Student: How does a binder grip a surface where greasy side chains lie among acidic ones, which are costly to take out of water? The target is a DUF7684 family protein from Parvularcula marina, and the binder is a nanobody, numbered sequentially.

Target: MDQLEYFHLPPGGTPPELSCQQPFAAVVVIKADISAEWRRSVSRWLVQSGCLYMMAWGTESSAWDDSVDHANLEAFDYDEIPDEHLVMTTWHDNEPLEDVLWFATNSLEHPVRKIARLILIDISTQERRIEIMNSIARSAD

Starting nanobody: EVQLVESGGGLVQAGGSLRLSCVASGIIISKYPMAWYRQPPGNERDWVATIFGRGTAYADSVKGRFTVSRDNAKNTLYLQMNSLEPEDTATYYCWDEYHRIWGQGTLVTVSS

Here is the predicted structure of the unmutated complex.
Amino acid sequence: MDQLEYFHLPPGGTPPELSCQQPFAAVVVIKADISAEWRRSVSRWLVQSGCLYMMAWGTESSAWDDSVDHANLEAFDYDEIPDEHLVMTTWHDNEPLEDVLWFATNSLEHPVRKIARLILIDISTQERRIEIMNSIARSAD
Amino acid sequence: EVQLVESGGGLVQAGGSLRLSCVASGIIISKYPMAWYRQPPGNERDWVATIFGRGTAYADSVKGRFTVSRDNAKNTLYLQMNSLEPEDTATYYCWDEYHRIWGQGTLVTVSS
Repeated sequence: MDQLEYFHLPPGGTPPELSCQQPFAAVVVIKADISAEWRRSVSRWLVQSGCLYMMAWGTESSAWDDSVDHANLEAFDYDEIPDEHLVMTTWHDNEPLEDVLWFATNSLEHPVRKIARLILIDISTQERRIEIMNSIARSAD
Repeated sequence: EVQLVESGGGLVQAGGSLRLSCVASGIIISKYPMAWYRQPPGNERDWVATIFGRGTAYADSVKGRFTVSRDNAKNTLYLQMNSLEPEDTATYYCWDEYHRIWGQGTLVTVSS
């Protein structure tokens, strides 16, 4: 797994433009109230951009899990999703972010694809890059 | 303490069906990808199927014959195996990908 790339995404914002077309895994950190409609749009963006593994941490993380699963089905007209396009999802509401980051960097596997790129999407009203980078540093220890 | 306990293995004739169960404790299985692997005699463990959220994935050798599912109320993962062939003979293991925990395995023997 390559180094983690950080992106801040305020609620209602436009998802970042990713410079590489490689499959990627995403840690989605949610620390804000957001609408179901916007969550669906971000979930579609993740799937359409090549996300193959999404790990949701924080506020309503199980809803993000469901939303990405739905976006994956929707992308294939609710037919069978090809194995190489299946998006793995997890959700986390009771554990430290450091544990999720450790899993993402050390243990993450897709059943049929190699994932070389890991991004973190910080969904919050205020950018928290320093706080999050400290959590990333602790997960590496 | 996370534990996975498989059951439902046994001897079955080719063309038959079996349903395997994996009862989980110490985790909520709906939160994590759960998988079935199998280890044929004298071989390494092979991936069979994974379930996560609403999605499933299958190895090519079992597509159309096996179905993975779960009952969240019982915290139990299932593998429905139909149209069994002698090559399906193996010890079947339940796998929690996030916690990296294996079950103890349940033996399936398919005779011709």

Tutor: It has to cover the nonpolar parts while leaving charged groups water or a partner. All the structures and outcomes here are model predictions, untested by experiment.

Student: Does Ala57→Met in CDR2 give the target a stronger partner?

Tutor: Yes, a stronger one is predicted, and it becomes the baseline. Alanine rests against the target's Pro111, while methionine also reaches Leu86, Met88 and His110. Its long, flexible chain probably covers more of this largely nonpolar patch.

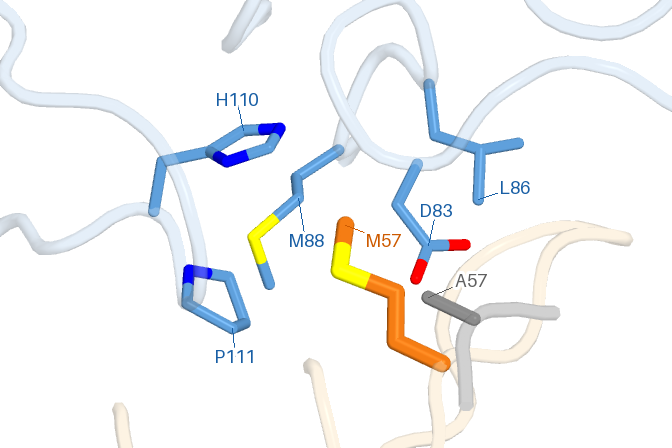
Ala57→Met near the target's Leu86, Met88, His110 and Pro111, with old side chains gray, new ones orange and target residues blue. Dashes in these pictures mark polar contacts in a single prediction; the description keeps to bonds found in a majority of the models.

Student: With Thr56→Ile in CDR2 and Tyr98→Ser in CDR3, should it keep, gain or lose binding?

Tutor: It is expected to lose a great deal, and no reliable pose emerges. Thr56 only grazes the target, but Tyr98 lies against the target's His92, Val100 and Phe103 and hydrogen-bonds to Glu95. Losing that ring is the likelier cause, though the edits come together.

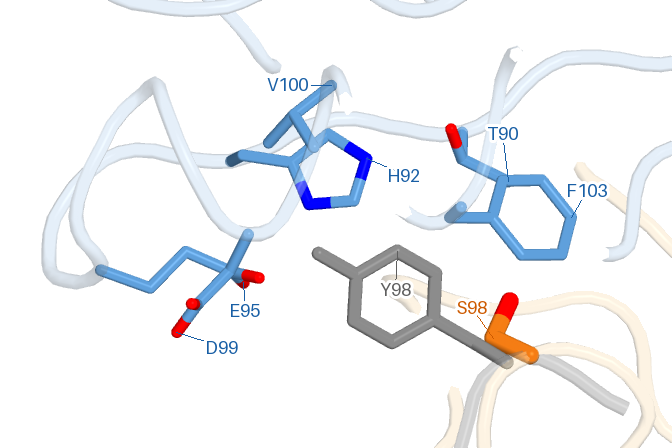
Tyr98→Ser near the target's His92, Glu95, Val100 and Phe103.

Student: How do Phe52→Thr and Arg54→Phe, both in CDR2, affect the favourability of binding?

Tutor: It rises sharply in the prediction, making this the baseline. Thr52 keeps the target's Leu86 and Met88, gives up Val87, and hydrogen-bonds to the backbone of Thr89. Position 54 trades a backbone hydrogen bond to the target's Asp69 for packing against Asp69, His70 and Leu73. Either edit, or both, could be responsible.

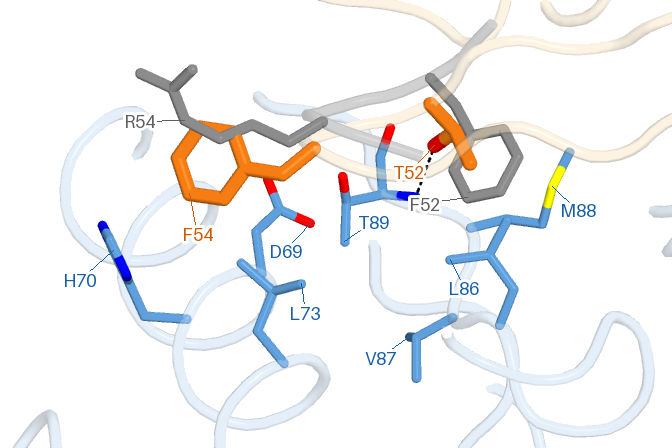
Phe52→Thr and Arg54→Phe near the target's Asp69, His70, Leu73, Leu86, Met88 and Thr89.

Student: What does Tyr98→Trp do to the bound state?

Tutor: The model destabilises it, so the baseline stands. Tryptophan keeps the target's His92 and Phe103 and adds Met55, Thr90 and Val100, but lacks tyrosine's bond to Glu95. The binder's Glu97 also loses the target's Tyr53, suggesting that the larger ring disturbs its neighbour.

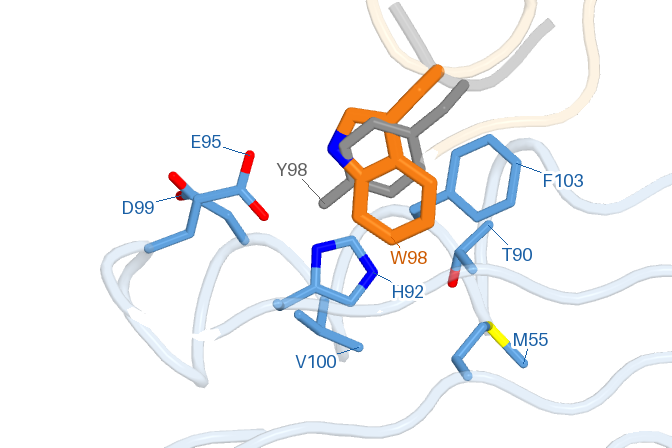
Tyr98→Trp near the target's Met55, Thr90, His92, Val100 and Phe103.

Student: Would Tyr98→Ile make a stronger or weaker binder?

Tutor: Weaker, by prediction, so tyrosine stays. Isoleucine touches the target's Thr90 and Phe103 but leaves His92 and Glu95. A branched, greasy chain seems a poor substitute for a flat ring.

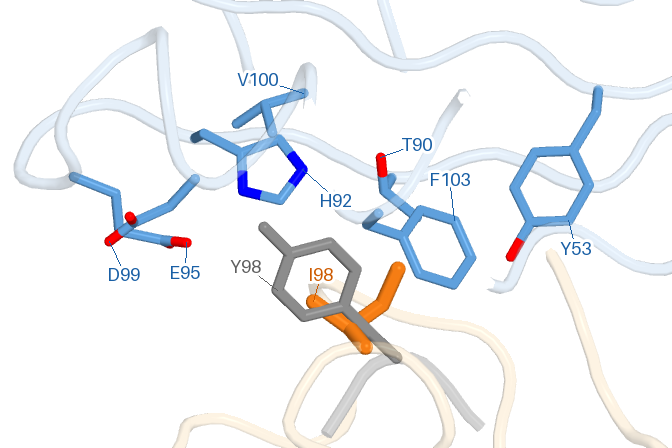
Tyr98→Ile near the target's Thr90, His92, Glu95 and Phe103.

Student: Do Lys31→Ser in CDR1, Gly55→Glu in CDR2 and Glu97→Arg in CDR3 yield a stronger partner?

Tutor: No, a far weaker one is predicted, without a dependable pose. In the baseline, Lys31 forms a salt bridge with the target's Asp93, and Glu97 hydrogen-bonds to the target's Tyr53. Both side chains are replaced, and Glu55 brings negative charge toward an acidic surface. Any of these could hurt.

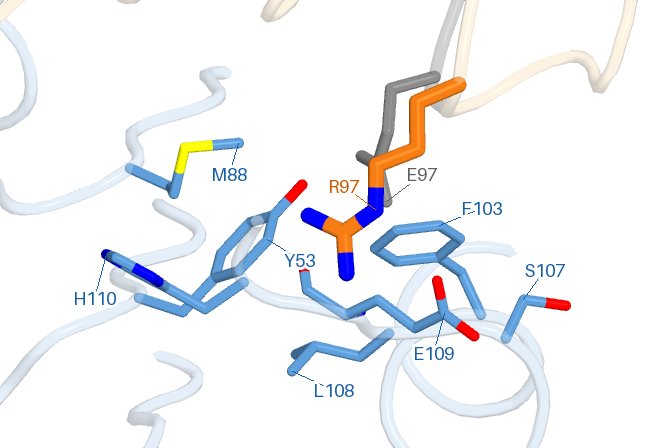
Glu97→Arg, laid onto the baseline's pose, near the target's Tyr53, Phe103 and Glu109.

Student: Is Gly55→Arg likely to keep, gain or lose binding?

Tutor: It is expected to keep about the same binding, and glycine stays. Glycine merely brushes the target's Leu86. Arginine packs on Leu73, Ile81 and Leu86, forms a salt bridge with Asp69, and hydrogen-bonds to Asn72 and the Val87 backbone. However, the binder's Phe54 loses the target's Leu73, and other packing slips too, perhaps cancelling the benefit.

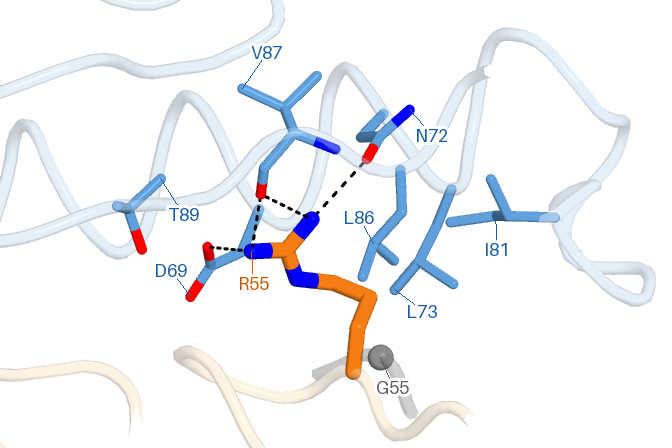
Gly55→Arg near the target's Asp69, Asn72, Leu73, Ile81 and Leu86.

Student: How does the favourability of binding respond to Lys31→Arg and Tyr32→Asn in CDR1, with Tyr98→Pro?

Tutor: The computed favourability drops steeply, and the design is set aside. The pose shifts: Arg31 lacks lysine's hold on the target's Trp91 and Asp93, Asn32 finds no steady contact, and Pro98 trades His92, Glu95 and Phe103 for Thr90. The blame cannot be divided among them.

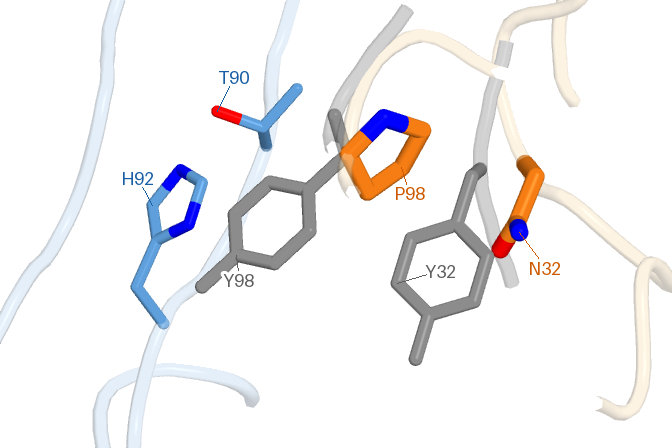
Tyr98→Pro and Tyr32→Asn near the target's Thr90 and His92, with the old binder laid onto the new pose.

Student: What is the impact of Thr52→Phe and Met57→Ala on the bound state?

Tutor: It is predicted to be greatly destabilised, so Thr52 and Met57 remain. Phenylalanine regains the target's Val87 but cannot bond to the Thr89 backbone, and alanine hardly reaches the patch around Leu86 and Pro111. Phe54 is still present, so it evidently cannot make up for both reversals.

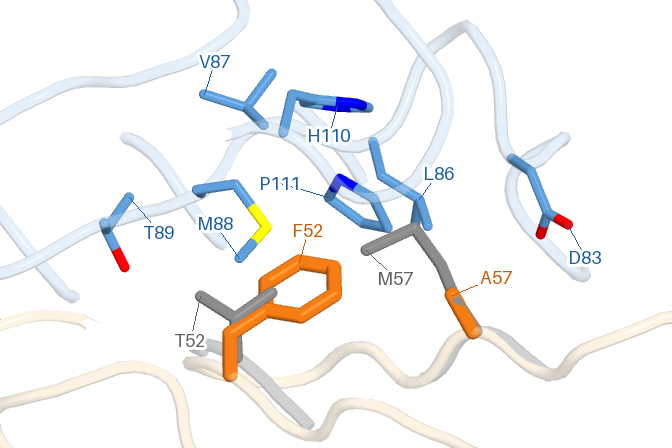
Thr52→Phe and Met57→Ala near the target's Leu86, Val87, Met88, Thr89 and Pro111.

Student: Would Ser30→Thr in CDR1, Thr56→Ala and Tyr98→Phe make a stronger or weaker binder?

Tutor: Stronger, in the model, and this becomes the baseline. Positions 30 and 56 only skim the target before and after. Phe98 keeps the target's His92 and Phe103 and adds Asp99 and Val100. Its bond to Glu95 goes with the hydroxyl, but the binder's Tyr32 now supplies one. The ring may settle better this way, though no edit is isolated.

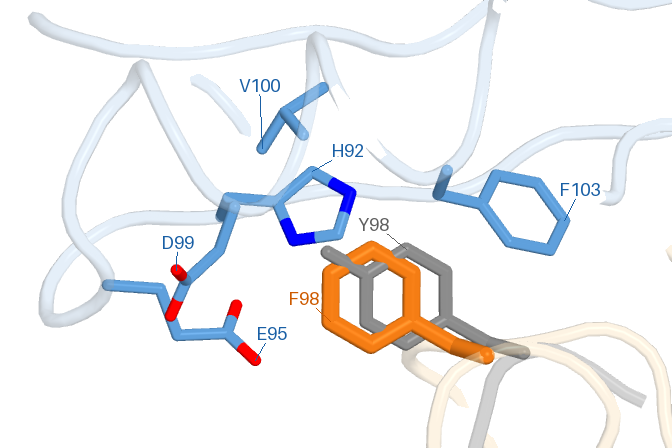
Tyr98→Phe near the target's His92, Glu95, Asp99, Val100 and Phe103.

Student: Does Glu97→Asp give the target a stronger partner?

Tutor: Yes, according to the prediction, and it is carried forward. Glutamate hydrogen-bonds to the target's Tyr53 and Glu109 backbone and touches Phe103, but sits close to Glu109's negative charge. The shorter aspartate keeps only the Tyr53 bond, and relief from repulsion plausibly outweighs the losses. The binder's Tyr58 also gains a backbone hydrogen bond to the target's Asp83.

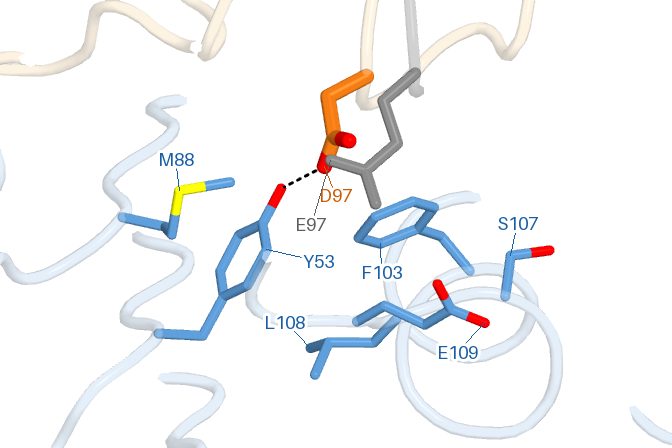
Glu97→Asp near the target's Tyr53, Phe103 and Glu109.

Student: Should Gly53→His in CDR2 with Phe98→Ile keep, gain or lose binding?

Tutor: A large loss is expected, with no trustworthy pose, so neither is kept. Isoleucine removes the ring lying against the target's His92, Val100 and Phe103. Histidine may add crowding where glycine just brushes the target's Asp69 and Thr89.

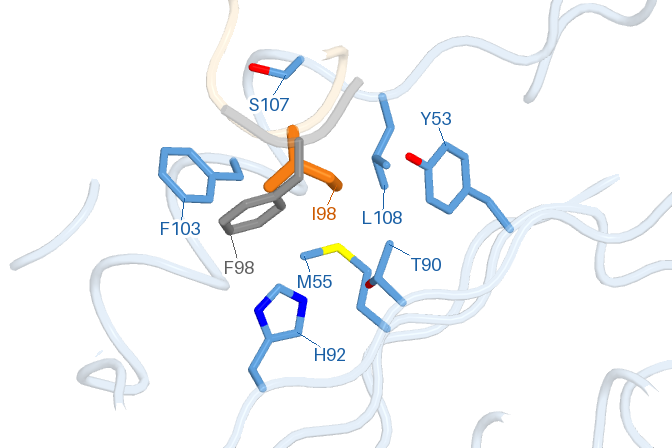
Phe98→Ile near the target's Thr90, His92 and Phe103.

Student: How does Phe98→Ser affect the favourability of binding?

Tutor: The modelled favourability falls sharply, and phenylalanine stays. No convincing pose is found, and this time a single edit is responsible. Serine is presumably too small and polar to cover the target's His92, Val100 and Phe103.

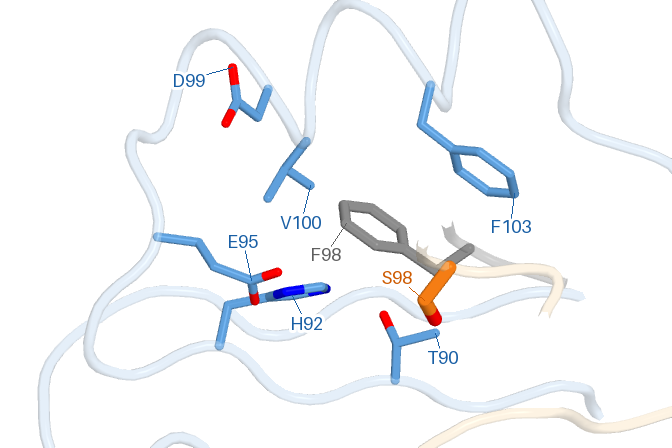
Phe98→Ser, laid onto the baseline's pose, near the target's His92, Val100 and Phe103.

Student: What do Tyr32→Asp, Phe54→Gln and Ala56→Arg do to the bound state?

Tutor: They strongly destabilise it in the prediction, and the baseline holds. Asp32 loses tyrosine's contacts with the target's Thr90, His92 and Glu95, where its charge is probably unwelcome. Gln54 leaves His70 but hydrogen-bonds to Asp69 and Asn72, while Arg56 only grazes Asp83. The pose shifts, and the binder's Lys31 lets go of the target's Trp91 and Asp93.

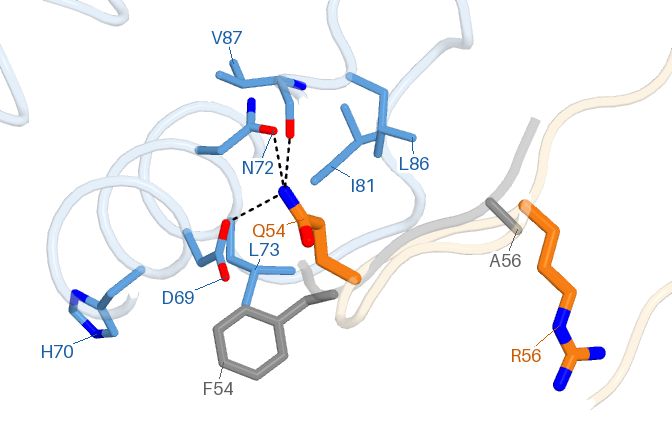
Phe54→Gln and Ala56→Arg near the target's Asp69, His70, Asn72, Leu73 and Leu86.

Student: Would Thr50→Trp in CDR2 make a stronger or weaker binder?

Tutor: Neither: predicted binding is comparable, and threonine stays. Both side chains lie against the target's Met88 and Pro111, so the extra bulk reaches nothing new, and a few contacts elsewhere loosen.

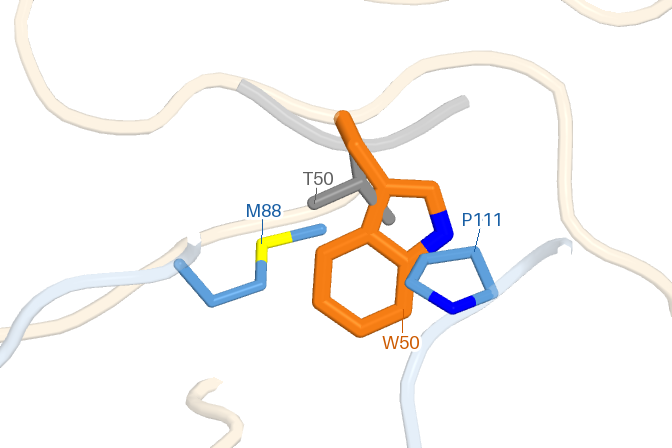
Thr50→Trp near the target's Met88 and Pro111.

Student: Which design comes out best overall?

Tutor: The one combining Ser30→Thr, Phe52→Thr, Arg54→Phe, Thr56→Ala, Ala57→Met, Glu97→Asp and Tyr98→Phe. It is predicted to bind far better than the start, with a confidently modelled interface.

Final nanobody: EVQLVESGGGLVQAGGSLRLSCVASGIIITKYPMAWYRQPPGNERDWVATITGFGAMYADSVKGRFTVSRDNAKNTLYLQMNSLEPEDTATYYCWDDFHRIWGQGTLVTVSS

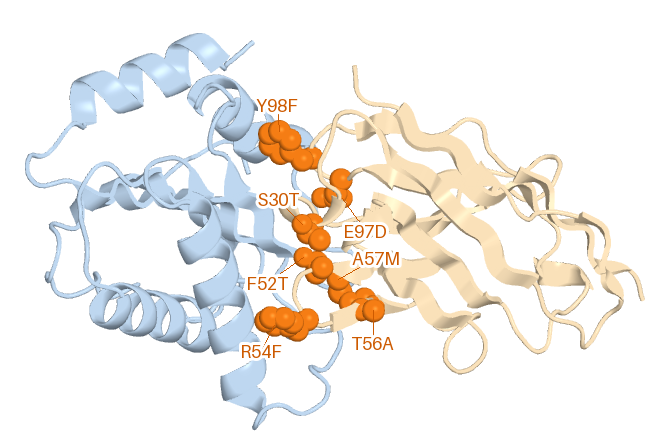
The final complex, with the target pale blue, the binder pale orange and side chains that differ from the start as orange spheres.

Student: So what does this target want from a binder?

Tutor: The predictions favour a six-membered aromatic ring at binder position 98, against the target's His92, Val100 and Phe103, and a long nonpolar chain at 57, reaching Leu86 and Pro111. They favour, as a pair, a small hydrogen-bonding Thr52 by the target's Thr89 backbone and an aromatic Phe54 on His70 and Leu73. At 97 they prefer a short acid that reaches the target's Tyr53 without crowding Glu109.

The best design also retains Lys31, on the target's Trp91 and Asp93, and Tyr32, bonded to Glu95, although neither is varied alone. The predictions argue against small, branched or oversized side chains at 98, and show no benefit from tryptophan at 50 or arginine at 55. Added contacts appear to help only when the existing ones largely survive.